Biochemist: This site mixes leucines, methionines and aromatic rings with polar and acidic groups, so a binder has to cover greasy surface without stranding charges away from water. The protein is a polyketide cyclase/dehydrase from Actinomycetota.

The target sequence is: MHTKLTLRCETRSISVQAPPAAVLDLVADPRNLPRWAPGLGDSVHADGDDHWLIRNGTSTTRMIVRVAREQGTVDMLSADDPRLGAFTRVLPNGDGSEYQFSMLFPDSVPEPAVQEQLTVVEAELEAVRTLCEAAGSPGDVE

The starting design, a 64-residue minibinder, is: MSREEESEELIEELPELLREFSFVFFFEFIHFYDLMEQYPPNSPEYIRILRELIRFAEEARENR

Predicted complex (target, then binder):
Amino acid sequence: MHTKLTLRCETRSISVQAPPAAVLDLVADPRNLPRWAPGLGDSVHADGDDHWLIRNGTSTTRMIVRVAREQGTVDMLSADDPRLGAFTRVLPNGDGSEYQFSMLFPDSVPEPAVQEQLTVVEAELEAVRTLCEAAGSPGDVE
Amino acid sequence: MSREEESEELIEELPELLREFSFVFFFEFIHFYDLMEQYPPNSPEYIRILRELIRFAEEARENR
């Protein structure tokens, strides 16, 4: 009978051997999502202001991407229900970065589905790390 | 097969299927979970929506 004020929150984070600007350059641009969030499908399109359309086969997800680079935040929210989304922040961690990624889960989502989504998130964070660390490779030529 | 047994089998299939989709696509799955919650567990409507979720995910996978 209790109405609670909060949803379940899960946070995962990863240390990245690259400066915060490099991580922000990757994650703040939704056009990069297919590079680190595979399974999104085949296209990401700007839809005015901070709105984005993400096509995955025959379906389309509308997303709001809110970036505050001075604060290191990139929020990637459902346009249909902006309470839901990925709330992320890039922190300085020494000369590198810590990328924090939080999601809120409605009570309707079964426990196995939450756990699988967190496994997906962990793999996506590994991809962010790999991409950012590869971009800083000594083999880059000017 | 009873509705309860069918529901349990379908729910056990979901984790492997959902693993293939990014966090962004999860917003679509939430819609189905919210609809399912409006009906008693294992009711015909609950199971129908659960089948729709699985079909939706399978079609998305095949078309990406």

Structural biologist: None of these binders has been made or assayed; the structures and binding effects are all predictions. The starting model has three helices, and the second supplies most of the interface, with binder F23, V24, F26 and F27 against the nonpolar surface. Each variant is compared with the working design, the best one up to that point.

Biochemist: Do F25->M and R64->E impair binding?

Structural biologist: Yes, predicted binding is impaired. In helix 2, M25 keeps the contact with target N56 and adds G39 and L40, while the terminal residue stays against target G39 despite its reversed charge. These contacts don't explain the loss, and we keep the starting design.

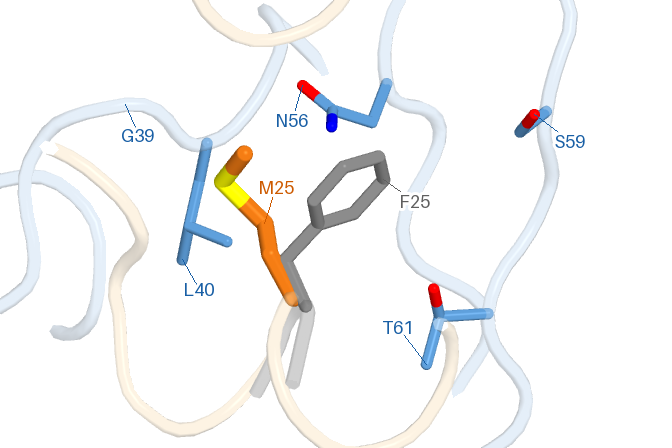
F25->M near target G39, L40 and N56, with the old side chain gray, the new one orange and target residues blue. Each close-up shows one of several predicted models, with close polar atoms joined by dashes; the text goes by what most predictions agree on, which may be fewer bonds.

Biochemist: Should D34->E go into affinity maturation?

Structural biologist: It's optional; predicted binding is about the same. D34, in helix 2, hydrogen-bonds to target S108, whereas the longer glutamate only grazes P106 and S108. That bond appears dispensable, but the working design stays as it is.

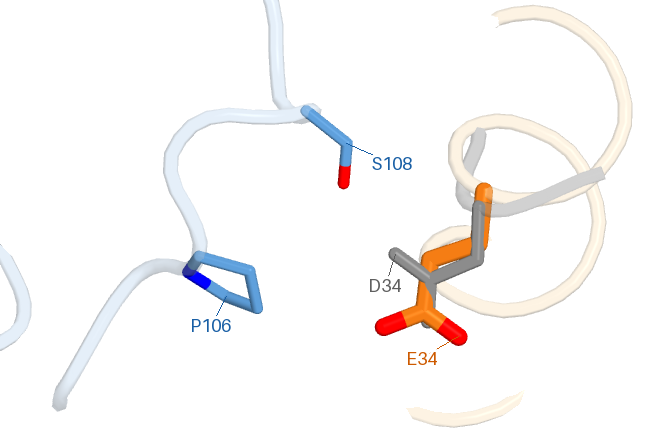
D34->E beside target P106 and S108.

Biochemist: How would you rate R19->K, F25->A and D34->E together: better, worse or a tie?

Structural biologist: Better, by prediction, and this becomes the working design. In helix 1, K19 still touches target E116 but without arginine's salt bridge. A25 has no lasting contact, and E34 sits near the like charge of target D81. Meanwhile binder I11 and L14 gain contact with target P110, and I11 with P112. Better seating of helix 1 may outweigh the losses, though no single substitution can take the credit.

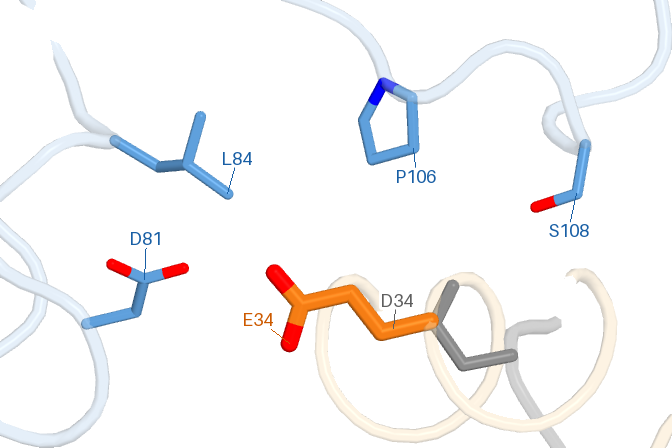
D34->E among target D81, L84, P106 and S108.

Biochemist: Would P15->W with E28->Q strengthen the grip?

Structural biologist: No, the modelled grip is far weaker. The bulky tryptophan trades proline's contacts with target P112 and E116 for V109, P110 and A113. In helix 2, Q28 hydrogen-bonds to target S78 and D80 instead of T61. The binder shifts, and I11 and L14 leave the target prolines, so the new contacts may come at the expense of overall fit.

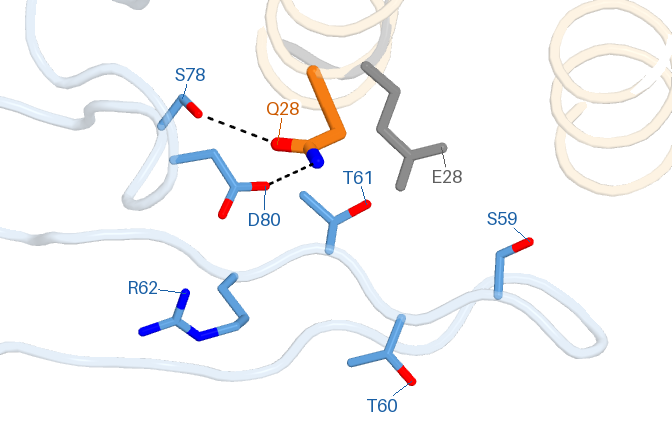
E28->Q near target T61, S78 and D80.

Biochemist: Is binding impaired by L18->A, E20->A and Y46->N?

Structural biologist: Yes, severely, in the prediction. Binder L18 rests against target A113 and E116, while alanine only skims E116 and V120. E20 and Y46 have marginal contacts to begin with. I11 and L14 again lose the target prolines, so I suspect the leucine supports helix 1, although it isn't changed alone.

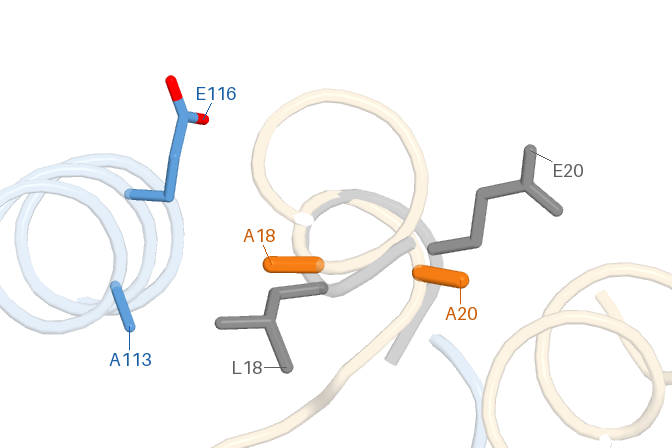
L18->A and E20->A, with target A113 and E116.

Biochemist: Is the reversal E34->D worth taking forward?

Structural biologist: No; it is expected to undermine binding. Either acid sits near target D81, but with aspartate, binder E37 loses its hydrogen bond to the backbone of target D107. The extra methylene seems useful here although it makes no difference in the starting design, so a substitution's value can depend on its background. E34 stays.

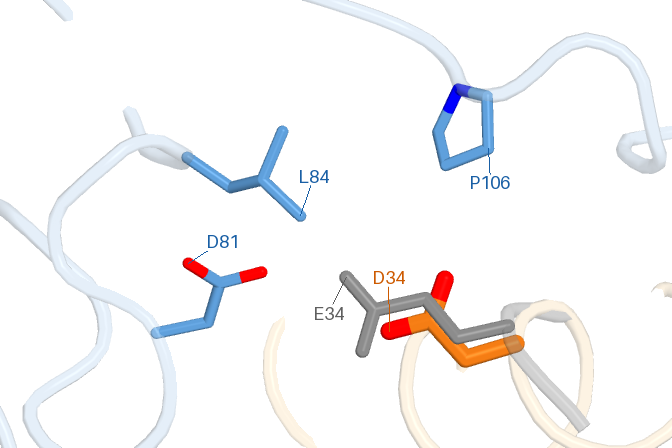
E34->D near target D81, L84 and P106.

Biochemist: Better, worse or a tie for F21->M, E37->K and R64->K?

Structural biologist: Worse, as modelled. Position 21, in the loop before helix 2, touches the target only lightly either way. K37 gives up glutamate's hydrogen bonds to the backbone of target D107 and S108, and K64 loses contact with target N56. Backbone NH groups suit a carboxylate and not a lysine, which could matter, but the whole binder also shifts.

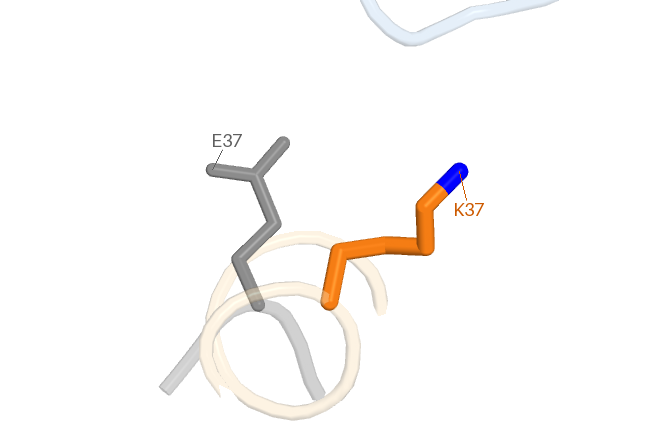
E37->K, with the old binder overlaid on the new pose and no target residue close enough to draw.

Biochemist: Would K19->L and F26->Y tighten the hold?

Structural biologist: No, they are predicted to loosen it greatly. L19 touches target E116 and T119 but removes a positive charge beside an acid. Y26 keeps the contacts with target M103, F105 and Q117 and adds a hydrogen bond to the L104 backbone. That bond may not repay stripping water from a hydroxyl, and helix 1 also loses contact with target P110.

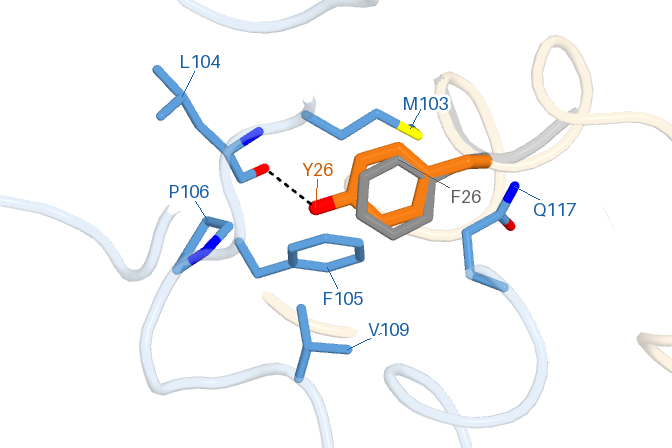
F26->Y among target M103, L104, F105 and Q117.

Biochemist: Do F21->L and F27->D harm binding?

Structural biologist: Yes, the prediction is far worse, and the binder can't be placed reliably, so I can't describe new contacts. Binder F27 normally covers target T61, M63, M76, L77, S78 and G85. Putting a small charged group on that largely nonpolar surface is the likelier problem, though L21 may contribute.

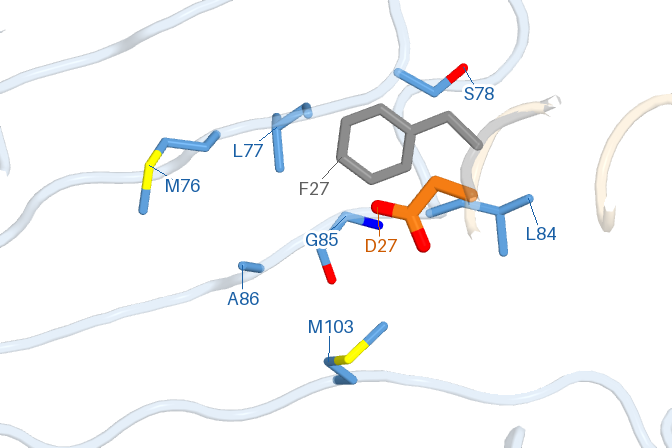
F27->D, with target M76, L77, S78 and G85.

Biochemist: Does A60->M belong in a maturation round?

Structural biologist: Yes; it is predicted to boost binding and joins the working design. A60, in helix 3, makes no consistent contact, whereas methionine reaches far enough to brush target L40, N56 and S59. The flexible, nonpolar chain probably fills a little space at the interface's edge.

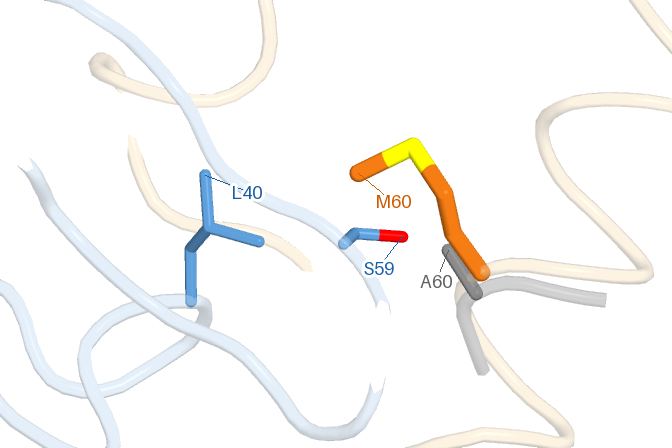
A60->M near target L40 and S59.

Biochemist: Where do E20->D and E34->G fall: better, worse or level?

Structural biologist: Far worse, in the model. Position 20 swaps a faint contact with target G39 for one with V120. G34 removes the charge beside target D81, yet I11 and L14 lose the target prolines. Glycine and aspartate both favor helices less than glutamate, so a less stable binder is a plausible cause.

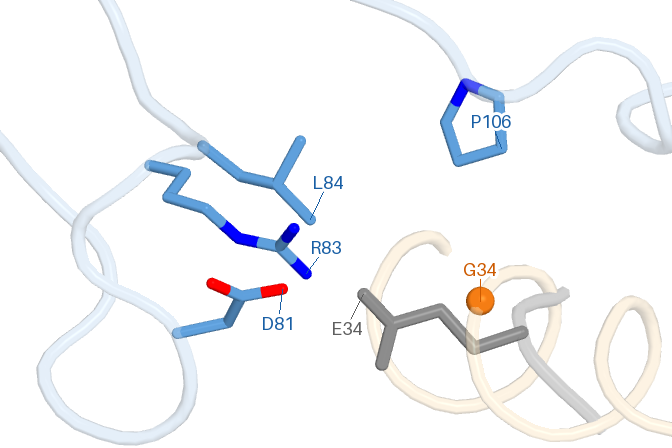
E34->G near target D81, R83, L84 and P106.

Biochemist: Would P15->A with F26->L strengthen the grip?

Structural biologist: Yes, the predicted grip strengthens, and both are carried forward. A15 keeps target P112 while losing E116, and L26 still meets target M103 and F105. Binder F23 regains target M103, the S22 backbone hydrogen-bonds to target Q117, and E28 switches its hydrogen bond from target T61 to N56. Alanine may regularize helix 1, and leucine may let its neighbors settle, but I can't separate the two.

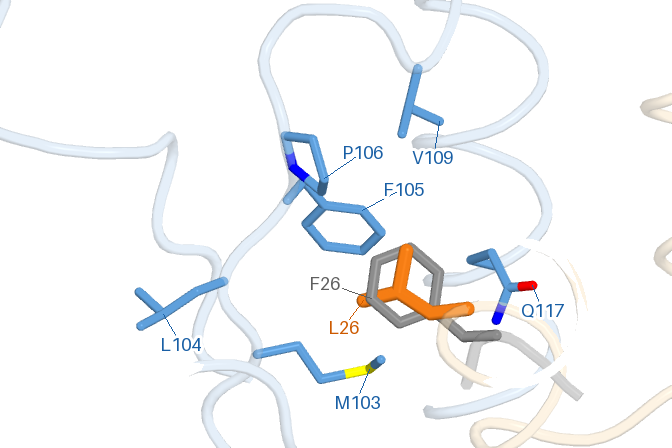
F26->L among target M103, F105, V109 and Q117.

Biochemist: Do F21->Y and V24->F impair binding?

Structural biologist: Yes, computed binding suffers. Y21 remains peripheral. V24 touches target L40 and I54, but phenylalanine reaches L33, W36, A37, M76, A86 and F101, which binder F23 already uses. F23 loses target L33, suggesting that the two rings compete for one pocket.

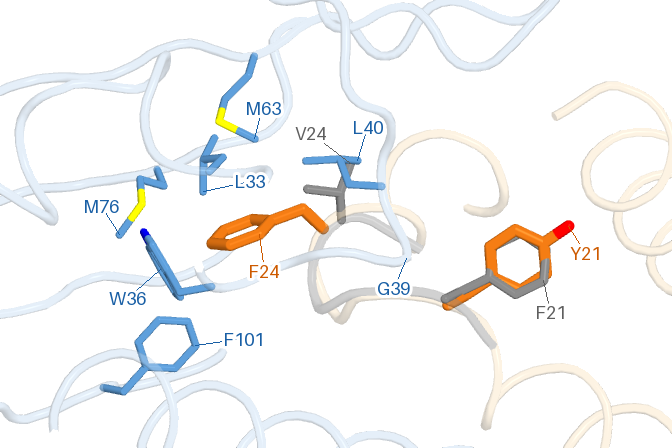
V24->F and F21->Y, with target L33, W36, G39, L40, M76 and F101.

Biochemist: Should F21->L by itself go into maturation?

Structural biologist: No; it lowers predicted binding. Both side chains merely graze target G39 and V120, so direct contacts explain little. Binder E28 returns from target N56 to T61, and M36 loses target P110. The ring may help shape the binder's loop, which would fit the losses in variants carrying methionine or tyrosine there.

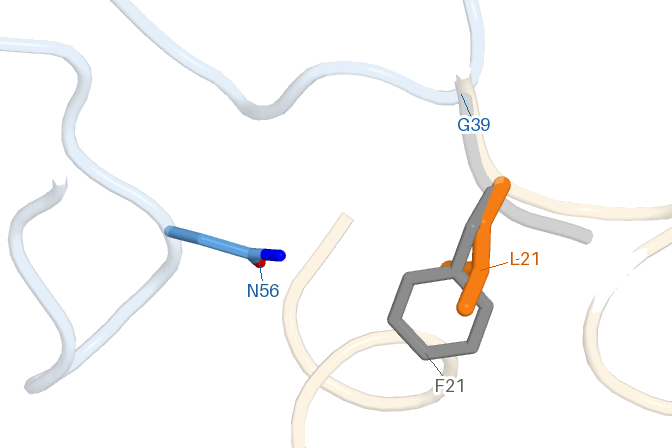
F21->L near target G39 and N56.

Biochemist: What's your call on F23->I with E28->D: better, worse or tied?

Structural biologist: Much worse, by prediction. I23 keeps target F101 and M103 and adds Q117 and V121, but loses L33, W36, A37, M76, A86 and the backbone hydrogen bond to E124. The shorter D28 loses its bond to target N56. An underfilled pocket is a likely cause, though both changes may count.

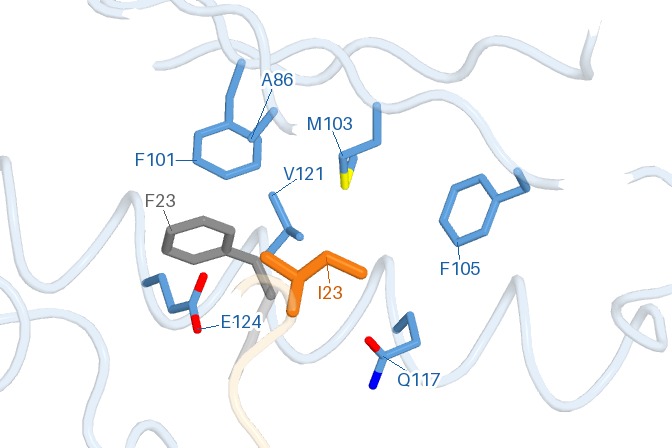
F23->I among target A86, F101, M103, V121 and E124.

Biochemist: Would A25->S and F27->Y give a firmer hold?

Structural biologist: No, the modelled hold weakens. S25 hydrogen-bonds to target Q117, and Y27 to the backbone of target M76 and A86, but phenylalanine's nonpolar contacts with M63, M76 and L77 go. As with aspartate, I infer that a polar group is a poor trade at position 27.

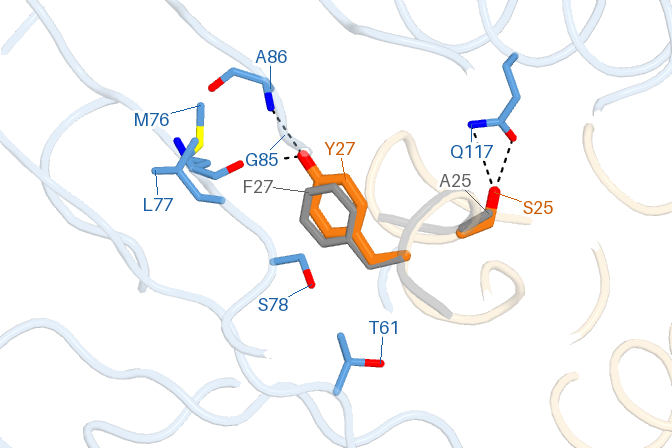
F27->Y and A25->S, with target M76, L77, A86 and Q117.

Biochemist: Does Y33->H hurt binding?

Structural biologist: Yes, the predicted loss is large. Like tyrosine, this helix 2 histidine touches target V109 and hydrogen-bonds through its backbone to S108. Elsewhere, binder M36 loses target P110 and S22 loses its bond to target Q117. The smaller ring may support the interface less well, but the local contacts don't show why.

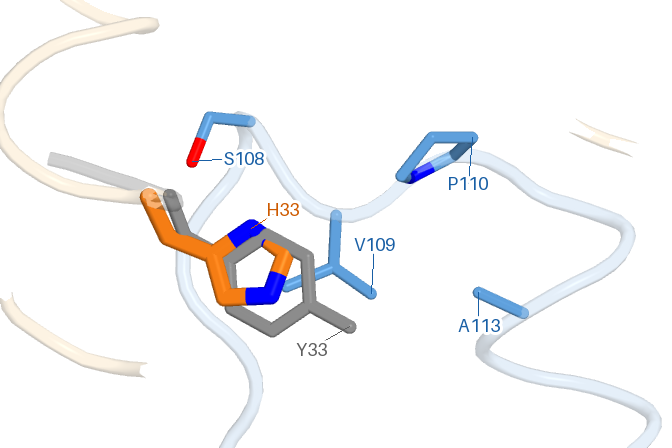
Y33->H beside target S108, V109, P110 and A113.

Biochemist: And should Y33->V go forward?

Structural biologist: No; it is expected to undermine binding badly. Valine keeps the same target contacts and adds P106, while binder L26 loses target M103 and I30 loses target P106. Since both polar and nonpolar replacements fall short, tyrosine's size may be what keeps helix 2 seated.

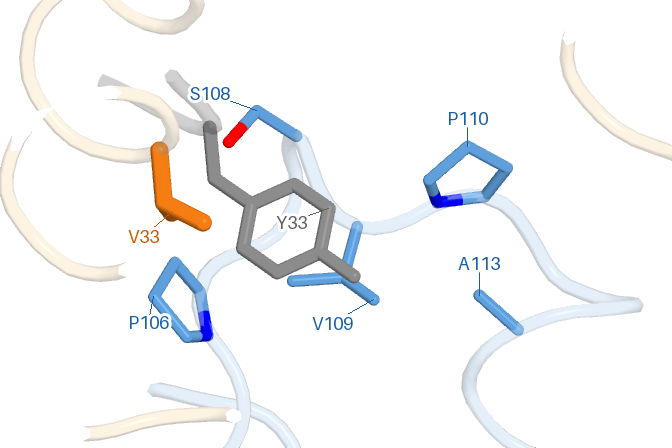
Y33->V beside target P106, S108 and V109.

Biochemist: Is F23->W with V24->G better, worse or a tie?

Structural biologist: Worse, as predicted. W23 keeps target M76, A86, F101 and M103 and adds L40, but loses L33, W36, A37 and E124. G24 gives up target I54 and scarcely reaches L40. The larger ring seems to fit differently, and glycine may also loosen the helix.

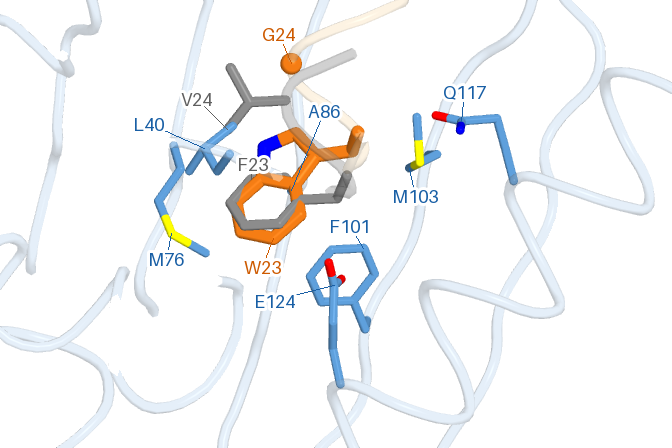
F23->W and V24->G, with target L40, M76, F101, M103 and E124.

Biochemist: Which design comes out on top?

Structural biologist: The one carrying P15->A, R19->K, F25->A, F26->L, D34->E and A60->M. It is predicted to bind far better than the start, with a confidently modelled interface.

Its sequence is: MSREEESEELIEELAELLKEFSFVALFEFIHFYELMEQYPPNSPEYIRILRELIRFAEEMRENR

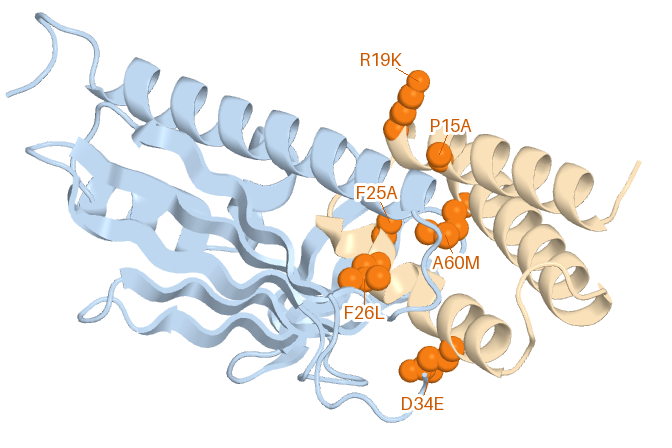
The final complex, with the target pale blue, the binder pale orange and side chains that differ from the start as orange spheres.

Biochemist: So what does this target want from a binder?

Structural biologist: The predictions favor a nonpolar core on helix 2: F23 in the pocket formed by target L33, W36, M76, F101 and M103, a modest V24 beside it, L26 against target M103 and F105, and F27 across target M63, M76 and L77. They also favor F21 in the loop and Y33 by target V109, although their visible contacts understate their value.

Around that core, the favored designs lay I11, L14, A15 and L18 along the target stretch from P110 to E116, with K19 beside that acid. They have a small residue at 25, glutamates at 28, 34 and 37, and M60 reaching toward target N56 and S59. Many of these preferences rest on combined substitutions, so they are less certain than those at 21, 33, 34 and 60.

The models argue against polar groups at 26 or 27, resizing F23, crowding it from position 24, shrinking Y33 and putting glycine in helix 2. Here, an added hydrogen bond is no reason to accept a change that disturbs the nonpolar fit.